A tyrosine stands out from a helix of the target, a response regulator from Mucilaginibacter. Beside it runs a strip of hydrophobic side chains, with an aspartate at one end and a lysine and an arginine toward the other.

The target's sequence is: MIANPLNVLLIDDDFLNNYISTKFIQRYFTNSNITSCLNGKIAIDLLADNKAKQPEFNYDYIFLDLNMPVMNGWEFLDQYTFLKIDPTVKSNLFLLTSSIHKDDVSKASKYPLIKEFITKPLYSEKIMEIFNVAQLSDSN

The starting design, a 66-residue minibinder, is: QKKKKDKDEKDKKKEEAKLEIMFQIALVRLKRALGKAKGNPEAVKKIIKKYAKILELLWELLKENQ

Predicted complex (target, then binder):
Amino acid sequence: MIANPLNVLLIDDDFLNNYISTKFIQRYFTNSNITSCLNGKIAIDLLADNKAKQPEFNYDYIFLDLNMPVMNGWEFLDQYTFLKIDPTVKSNLFLLTSSIHKDDVSKASKYPLIKEFITKPLYSEKIMEIFNVAQLSDSN
Amino acid sequence: QKKKKDKDEKDKKKEEAKLEIMFQIALVRLKRALGKAKGNPEAVKKIIKKYAKILELLWELLKENQ
Repeated sequence: MIANPLNVLLIDDDFLNNYISTKFIQRYFTNSNITSCLNGKIAIDLLADNKAKQPEFNYDYIFLDLNMPVMNGWEFLDQYTFLKIDPTVKSNLFLLTSSIHKDDVSKASKYPLIKEFITKPLYSEKIMEIFNVAQLSDSN
Repeated sequence: QKKKKDKDEKDKKKEEAKLEIMFQIALVRLKRALGKAKGNPEAVKKIIKKYAKILELLWELLKENQ
């Protein structure tokens, strides 16, 4: 059904990381459509608007940074769940962090929609691992 | 096709300019972050590690765009 392009949402307050991740994803997926949001509030507003105007659209991948101003990644996840943005879990959502901590792993278990923790920045080897693993998990 | 090749070359030049700007932004951000973290060795270490990786990846993209 969905063939091309790959739709990716990057939610990270680091403009440079969003740029770099975009370039490395596009290196492997030249037909990708990548949207970047600099905080969780921008992202949740975008997703709520999409749900209202284009309910059949979904991002194939969402990469969510935990440490962001305005609305951090945990607050975003709470709103994402509360607003029923993706109730059938069509999107592959990954957490981005500078380092993986036991407290974050424990807290993440409360959100079954999270596919995996990934240390940032997002680049070649990690992108290949994530997209290969996620493709095997998703029956598209 | 020739039109596609010409567009690709224009895109490469535009991307190179963006990368140069990204380098400048990264360096300015690094300097500012280090100033704010003065006197906190753990914060300085994290900032240096973060921006060292960012600069390395920007350099890789610049070389690839050549």

All structures and outcomes here come from computation, and none from experiment. Each candidate applies one or more swaps to the baseline, meaning the best design so far, and swaps always refer to binder positions.

Begin with p.Ala26Trp, in the binder's first helix, where the small alanine only grazes target Leu16. Per the model, this swap probably impairs recognition of the target, so the starting design remains the baseline. The tryptophan does reach target Leu16 and Ile20, but the binder shifts. Although contacts form elsewhere, binder Glu15 and Leu19 lose their hydrogen bond and packing with target Tyr19, and binder Lys50 loses its salt bridge to target Asp14. The large ring seems to make room for itself at the expense of existing contacts.

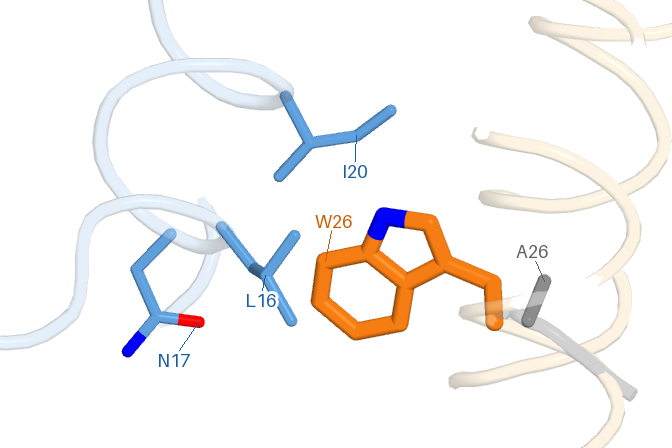
The p.Ala26Trp swap near target Leu16 and Ile20, with the old binder laid onto the new pose, the old side chain gray, the new one orange and target residues blue. Only one of the repeated predictions is pictured each time, with dashes for its possible hydrogen bonds; only those that persist from model to model count as bonds in the text.

Next comes p.Glu15Leu/p.Leu19Met/p.Leu61Phe. Binder Glu15 hydrogen-bonds to target Tyr19 and pairs with target Lys23, binder Leu19 rests on the same tyrosine, and binder Leu61 lies against target Lys23 and Phe24. Think of this trio as a large downgrade to predicted binding. The model cannot place the binder reliably, leaving no new contacts to inspect. Leucine cannot replace glutamate's polar bonds, a plausible cost, but the blame cannot be assigned to one swap.

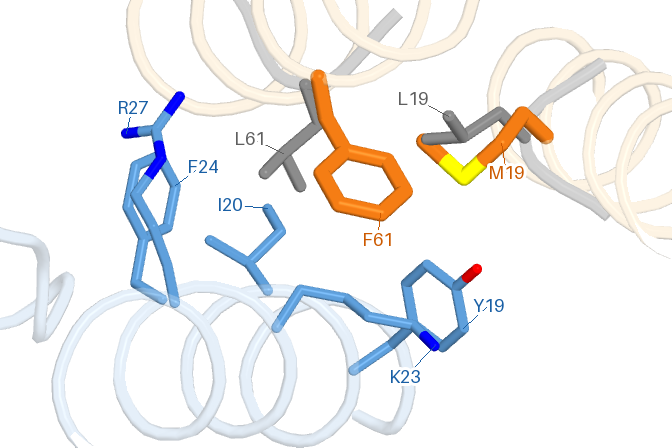
The p.Leu61Phe and p.Leu19Met swaps beside target Tyr19, Lys23 and Phe24.

Consider p.Ala26Leu/p.Leu57Ile/p.Leu58Val. While binder Ala26 skims target Leu16, the leucines sit centrally in the second helix: Leu57 meets target Ile20, Phe24, Pro121 and Tyr123, and Leu58 meets target Tyr19 and Ile20. This variant's affinity is estimated to be far lower than that of the baseline. No dependable arrangement emerges, even though all the new residues are hydrophobic. Isoleucine and valine branch close to the backbone and suit helices less well than leucine, so shape may be the problem, as may added bulk at position 26.

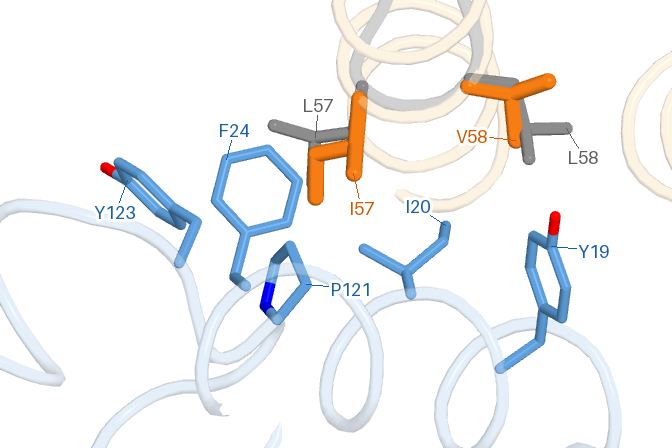
The p.Leu57Ile and p.Leu58Val swaps, laid onto the earlier pose, with target Tyr19, Ile20, Phe24 and Tyr123.

The candidate p.Met22Arg/p.Ile25Glu/p.Lys53Glu alters both helices. Binder Met22 spans target Phe15, Leu16 and Tyr19, binder Ile25 touches target Leu16, and binder Lys53 leans on target Pro121. In this mutant, predicted target binding is sharply diminished. The model finds no convincing way to dock it. Charged groups are costly to pull out of water, so placing them against the hydrophobic strip is a likely cause, though the charge reversal at position 53 could contribute.

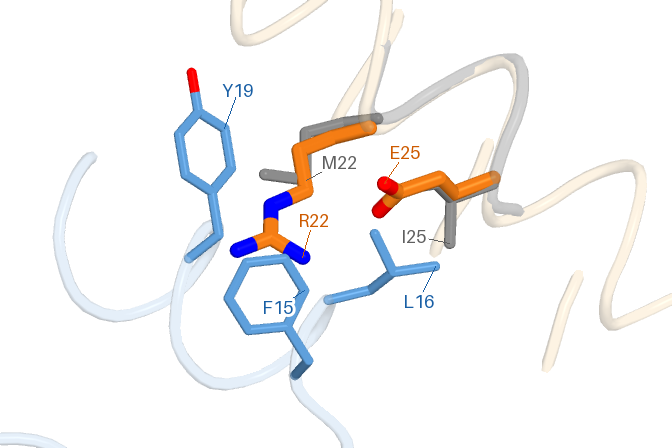
The p.Met22Arg and p.Ile25Glu swaps, laid onto the earlier pose, with target Phe15, Leu16 and Tyr19.

Now take p.Leu58Lys, replacing the leucine that lies against target Tyr19 and Ile20. It is likely a major setback for modelled binding. The binder's position becomes uncertain, and here a single swap is responsible. Lysine presumably brings its charge into a sheltered hydrophobic spot with nothing to balance it.

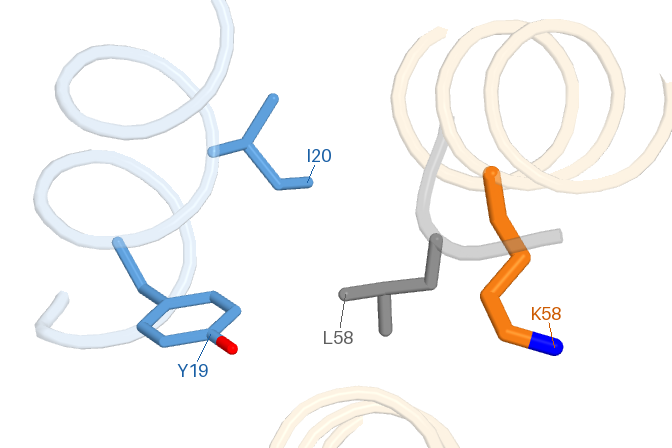
The p.Leu58Lys swap beside target Tyr19 and Ile20.

With p.Met22Gln, the methionine covering target Phe15, Leu16 and Tyr19 becomes an amide of similar length. The variant behaves in the model as a compromised binder. Glutamine still meets target Leu16 and Tyr19 but lets go of Phe15, which binder Ile25 now touches. A polar tip is probably a poorer match for this surface than methionine's flexible, nonpolar end.

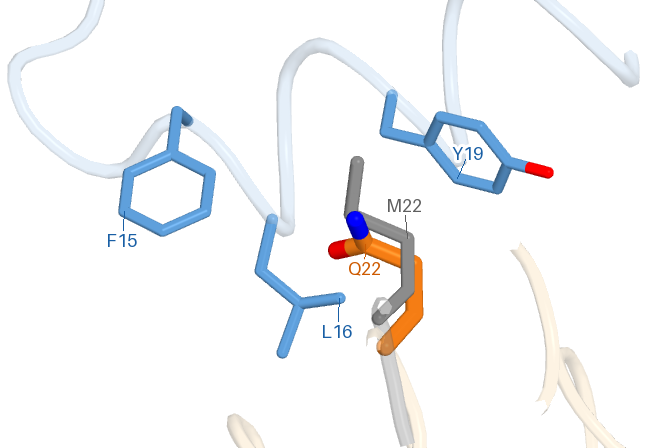
The p.Met22Gln swap with target Phe15, Leu16 and Tyr19.

In p.Lys18Tyr/p.Met22Arg/p.Ile25Glu, all the swaps fall in the first helix. Binder Lys18 brushes target Tyr19, while binder Met22 and Ile25 cover the area around target Leu16. Per the model, the combination probably impairs recognition severely. Again no reliable complex forms. Its overlap with the earlier arginine and glutamate candidate casts suspicion on those charges, although neither is tested alone.

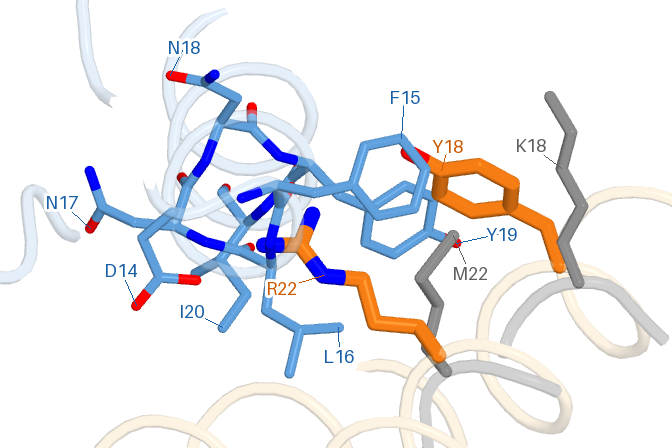
The p.Met22Arg and p.Lys18Tyr swaps, laid onto the earlier pose, near target Phe15, Leu16 and Tyr19.

Turn to the second helix with p.Lys53His/p.Ile54Ala/p.Glu64Leu. Binder Lys53 touches target Pro121, binder Ile54 nestles against target Leu16 and Ile20, and binder Glu64 forms a salt bridge with target Arg27. Think of this set as a downgrade to computed binding. The histidine reaches target Pro121 and Tyr123, but the alanine hardly meets Ile20, and the leucine merely rests against Arg27. The bridge from binder Lys50 to target Asp14 also goes. Lost hydrophobic bulk and charge pairing probably outweigh whatever histidine adds.

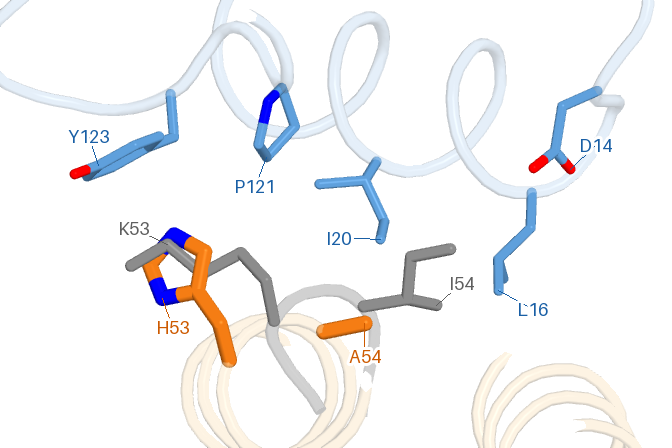
The p.Lys53His and p.Ile54Ala swaps among target Leu16, Ile20, Pro121 and Tyr123.

Another combination is p.Lys18Tyr/p.Leu57Ile/p.Glu60Arg. Binder Lys18 lies at the fringe of target Tyr19, binder Leu57 sits among target Ile20, Phe24, Pro121 and Tyr123, and binder Glu60 touches target Phe24 while pairing with Arg27. The variant's affinity is estimated to be much lower than the baseline's. With no trustworthy placement, the reasons must be inferred from the old contacts. An arginine at 60 would face another positive charge, and isoleucine at 57 may fit its surroundings poorly.

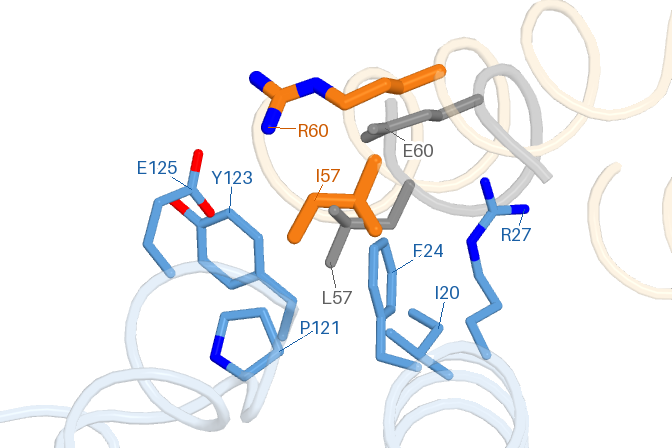
The p.Leu57Ile and p.Glu60Arg swaps with target Ile20, Phe24, Arg27 and Tyr123.

Try p.Leu19Ala/p.Arg29Phe/p.Glu64Pro. Binder Leu19 contacts target Tyr19, and binder Arg29 and Glu64 make salt bridges to target Asp14 and Arg27, respectively. The variant behaves in the model as roughly equivalent to the baseline, and it is not kept. The alanine scarcely reaches target Tyr19, binder Glu15 loses its hydrogen bond there, and the proline makes no lasting contact. The phenylalanine, however, settles onto target Phe15 and Leu16. That new hydrophobic packing may offset the losses, so a neutral total need not mean that each swap is harmless.

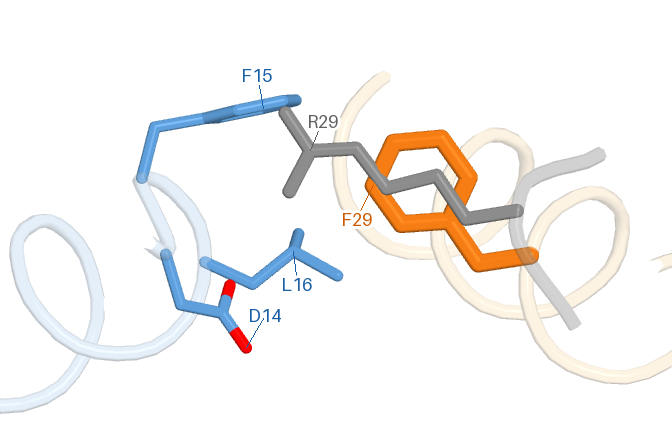
The p.Arg29Phe swap near target Asp14, Phe15 and Leu16.

The candidate p.Ile25Val/p.Arg29Gln/p.Leu61Gly shortens side chains at both ends of the site. Binder Ile25 touches target Leu16, binder Arg29 pairs with target Asp14, and binder Leu61 covers target Lys23 and Phe24. This is likely a serious setback for predicted binding. The model settles on no clear pose. Glycine removes a packing side chain and tends to loosen helices, making it a reasonable suspect, but the other swaps may add to the damage.

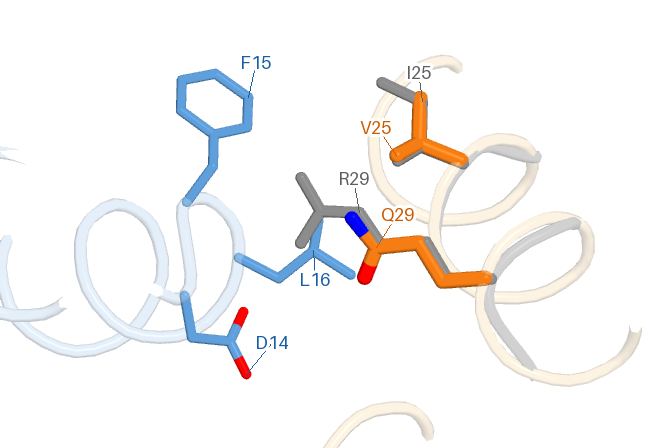
The p.Arg29Gln and p.Ile25Val swaps, laid onto the earlier pose, with target Asp14, Phe15 and Leu16.

A single swap, p.Leu19Phe, puts an aromatic ring in place of the leucine resting on target Tyr19. This variant behaves computationally much like the baseline, which stays unchanged. Phenylalanine keeps the tyrosine contact, apparently doing the same job as leucine. Elsewhere, binder Glu64 gains packing against target Arg27, while binder Lys50, Lys53 and Ile54 lose their respective contacts with target Asp14, Pro121 and Ile20.

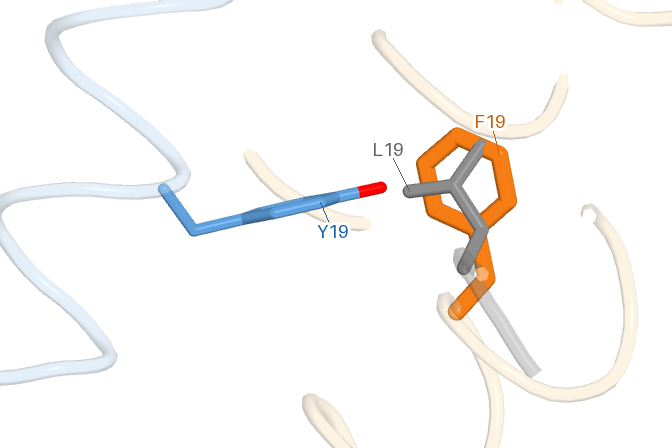
The p.Leu19Phe swap beside target Tyr19.

Return to the leucine facing target Tyr19 and Ile20 with p.Leu58Pro. Per the model, this probably impairs recognition of the target greatly. No credible bound structure results. Proline lacks the backbone hydrogen-bond donor that a helix needs and cannot reach as far as leucine. Together with the lysine result, this suggests that position 58 needs a residue that is both hydrophobic and comfortable in a helix.

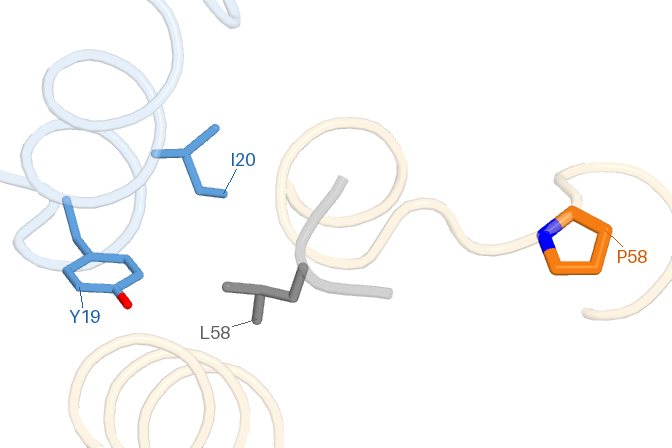
The p.Leu58Pro swap, laid onto the earlier pose, with target Tyr19 and Ile20.

Next is p.Glu15Gln/p.Leu19Phe/p.Leu57Arg. Binder Glu15 bonds with target Tyr19 and Lys23, binder Leu19 touches that tyrosine, and binder Leu57 fills the space among target Ile20, Phe24, Pro121 and Tyr123. Think of these swaps as a steep downgrade to expected binding. The binder has no well-defined position. Since the phenylalanine alone is tolerated on this baseline, the likelier causes are an arginine in hydrophobic surroundings and the missing negative charge opposite target Lys23.

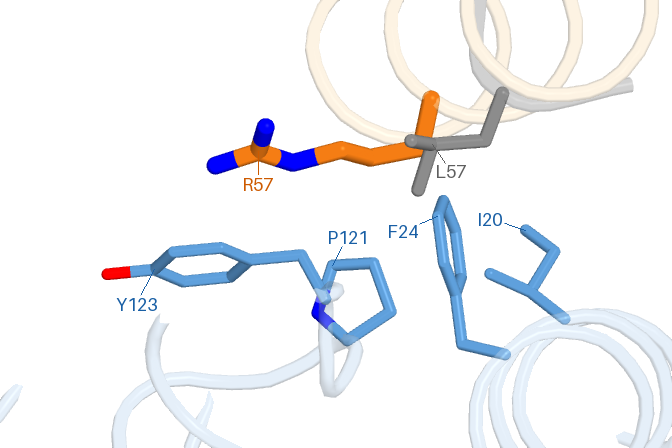
The p.Leu57Arg swap among target Ile20, Phe24, Pro121 and Tyr123.

At the binder's amino terminus, p.Gln1Ser replaces a loop residue with no persistent target contact. The variant's affinity is estimated to be higher than that of the baseline, and it becomes the new baseline. Serine makes no lasting contact either. Binder Ile25 gains target Phe15, while binder Lys50, Lys53 and Ile54 give up their contacts with target Asp14, Pro121 and Ile20. These changes do not explain the gain.

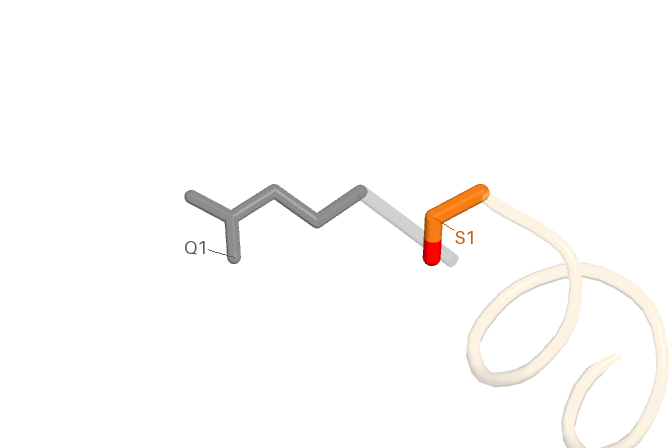
The p.Gln1Ser swap, with the old binder laid onto the new pose and no target residue near enough to draw.

With Ser1 carried forward, p.Lys3Tyr changes a residue early in the first helix that does not engage the target. In this mutant, predicted target binding is preserved, and the baseline stays as it is. The tyrosine also finds no steady partner, which fits a position away from the interface.

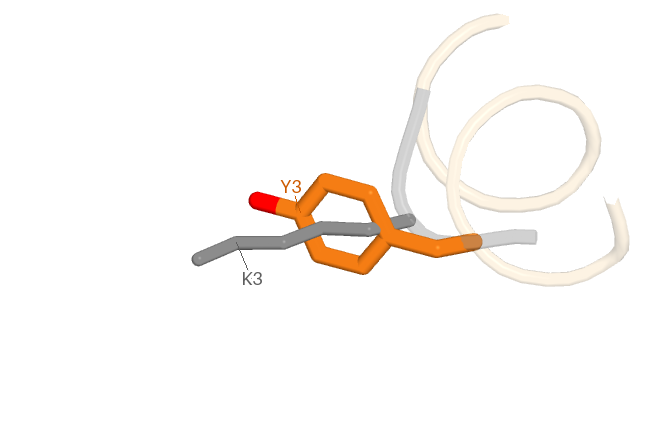
The p.Lys3Tyr swap, with no target residue near enough to draw.

That swap reappears in p.Lys3Tyr/p.Leu61Phe/p.Glu64Asp. Binder Lys3 is away from the site, binder Leu61 lies against target Lys23 and Phe24, and binder Glu64 both touches and pairs with target Arg27. The set is likely an improvement in modelled binding, and all three swaps join Ser1 in the baseline. Phenylalanine keeps leucine's partners and extends to target Ile20, while aspartate retains the salt bridge. Binder Ile54 regains target Ile20, although binder Leu58 leaves target Leu16 and Ile20, and binder Glu60 leaves target Phe24.

Because Tyr3 is neutral alone, the gain probably comes from broader aromatic packing at 61, the shorter acid at 64, or both. The earlier poor candidate containing Phe61 may therefore have suffered from its other swaps.

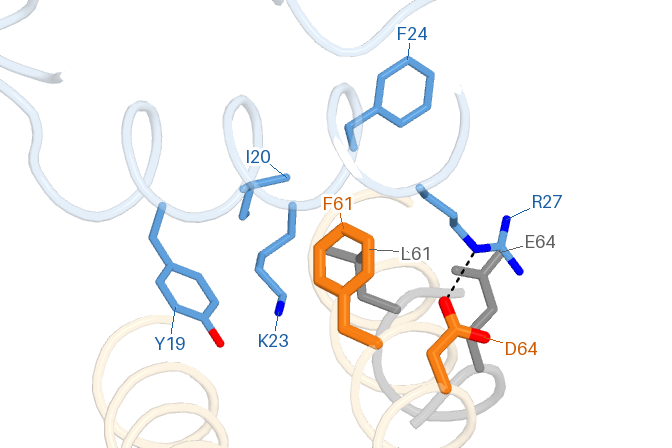
The p.Leu61Phe and p.Glu64Asp swaps with target Ile20, Lys23, Phe24 and Arg27.

On this baseline, p.Leu19Phe again replaces the leucine touching target Tyr19. The variant behaves in the model as a badly compromised binder and is dropped. The ring now only skims the tyrosine, binder Glu15 loses its hydrogen bond to it, and binder Leu57 parts from target Ile20, though binder Phe61 gains target Arg27. The revised interface may have less freedom to accommodate the ring. A swap that is neutral in one design needs retesting in another.

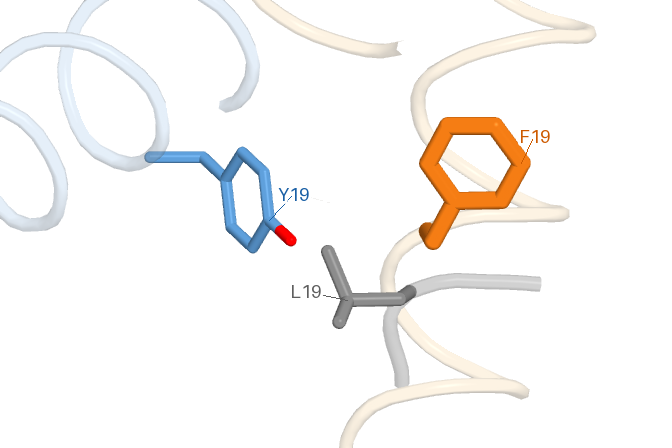
The p.Leu19Phe swap in the updated binder, beside target Tyr19.

The best design overall carries p.Gln1Ser/p.Lys3Tyr/p.Leu61Phe/p.Glu64Asp. Its predicted binding is far better than the starting design's, and its interface is modelled with confidence.

Its sequence is: SKYKKDKDEKDKKKEEAKLEIMFQIALVRLKRALGKAKGNPEAVKKIIKKYAKILELLWEFLKDNQ

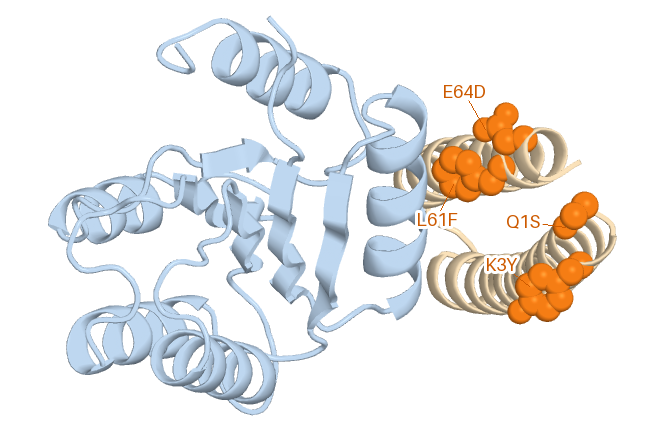
The whole final complex, with the target pale blue, the binder pale orange and the side chains that differ from the start as orange spheres.

Against this target, the predictions favor a hydrophobic center with matching charges around it. In the binder's first helix, Met22 and Ile25 cover the region of target Phe15, Leu16 and Tyr19, and leucine is the safer choice at binder position 19. In the second, Ile54, Leu57, Leu58 and Phe61 together cover target Tyr19, Ile20, Phe24 and Tyr123. At the rim, the favored design keeps binder Glu15 against target Tyr19 and Lys23, and acids at binder positions 60 and 64 opposite target Arg27. Binder Arg29 pairs with target Asp14, though phenylalanine there is tolerated in one combination.

The predictions disfavor lysine or proline at binder position 58, a polar amide at 22, tryptophan at 26 and, in the best design, phenylalanine at 19. With less certainty, because the swaps come in groups, they also argue against charges at 22, 25 or 57, isoleucine at 57, a positive residue at 60, removing the acid at 15, and shrinking the side chains at 54 or 61.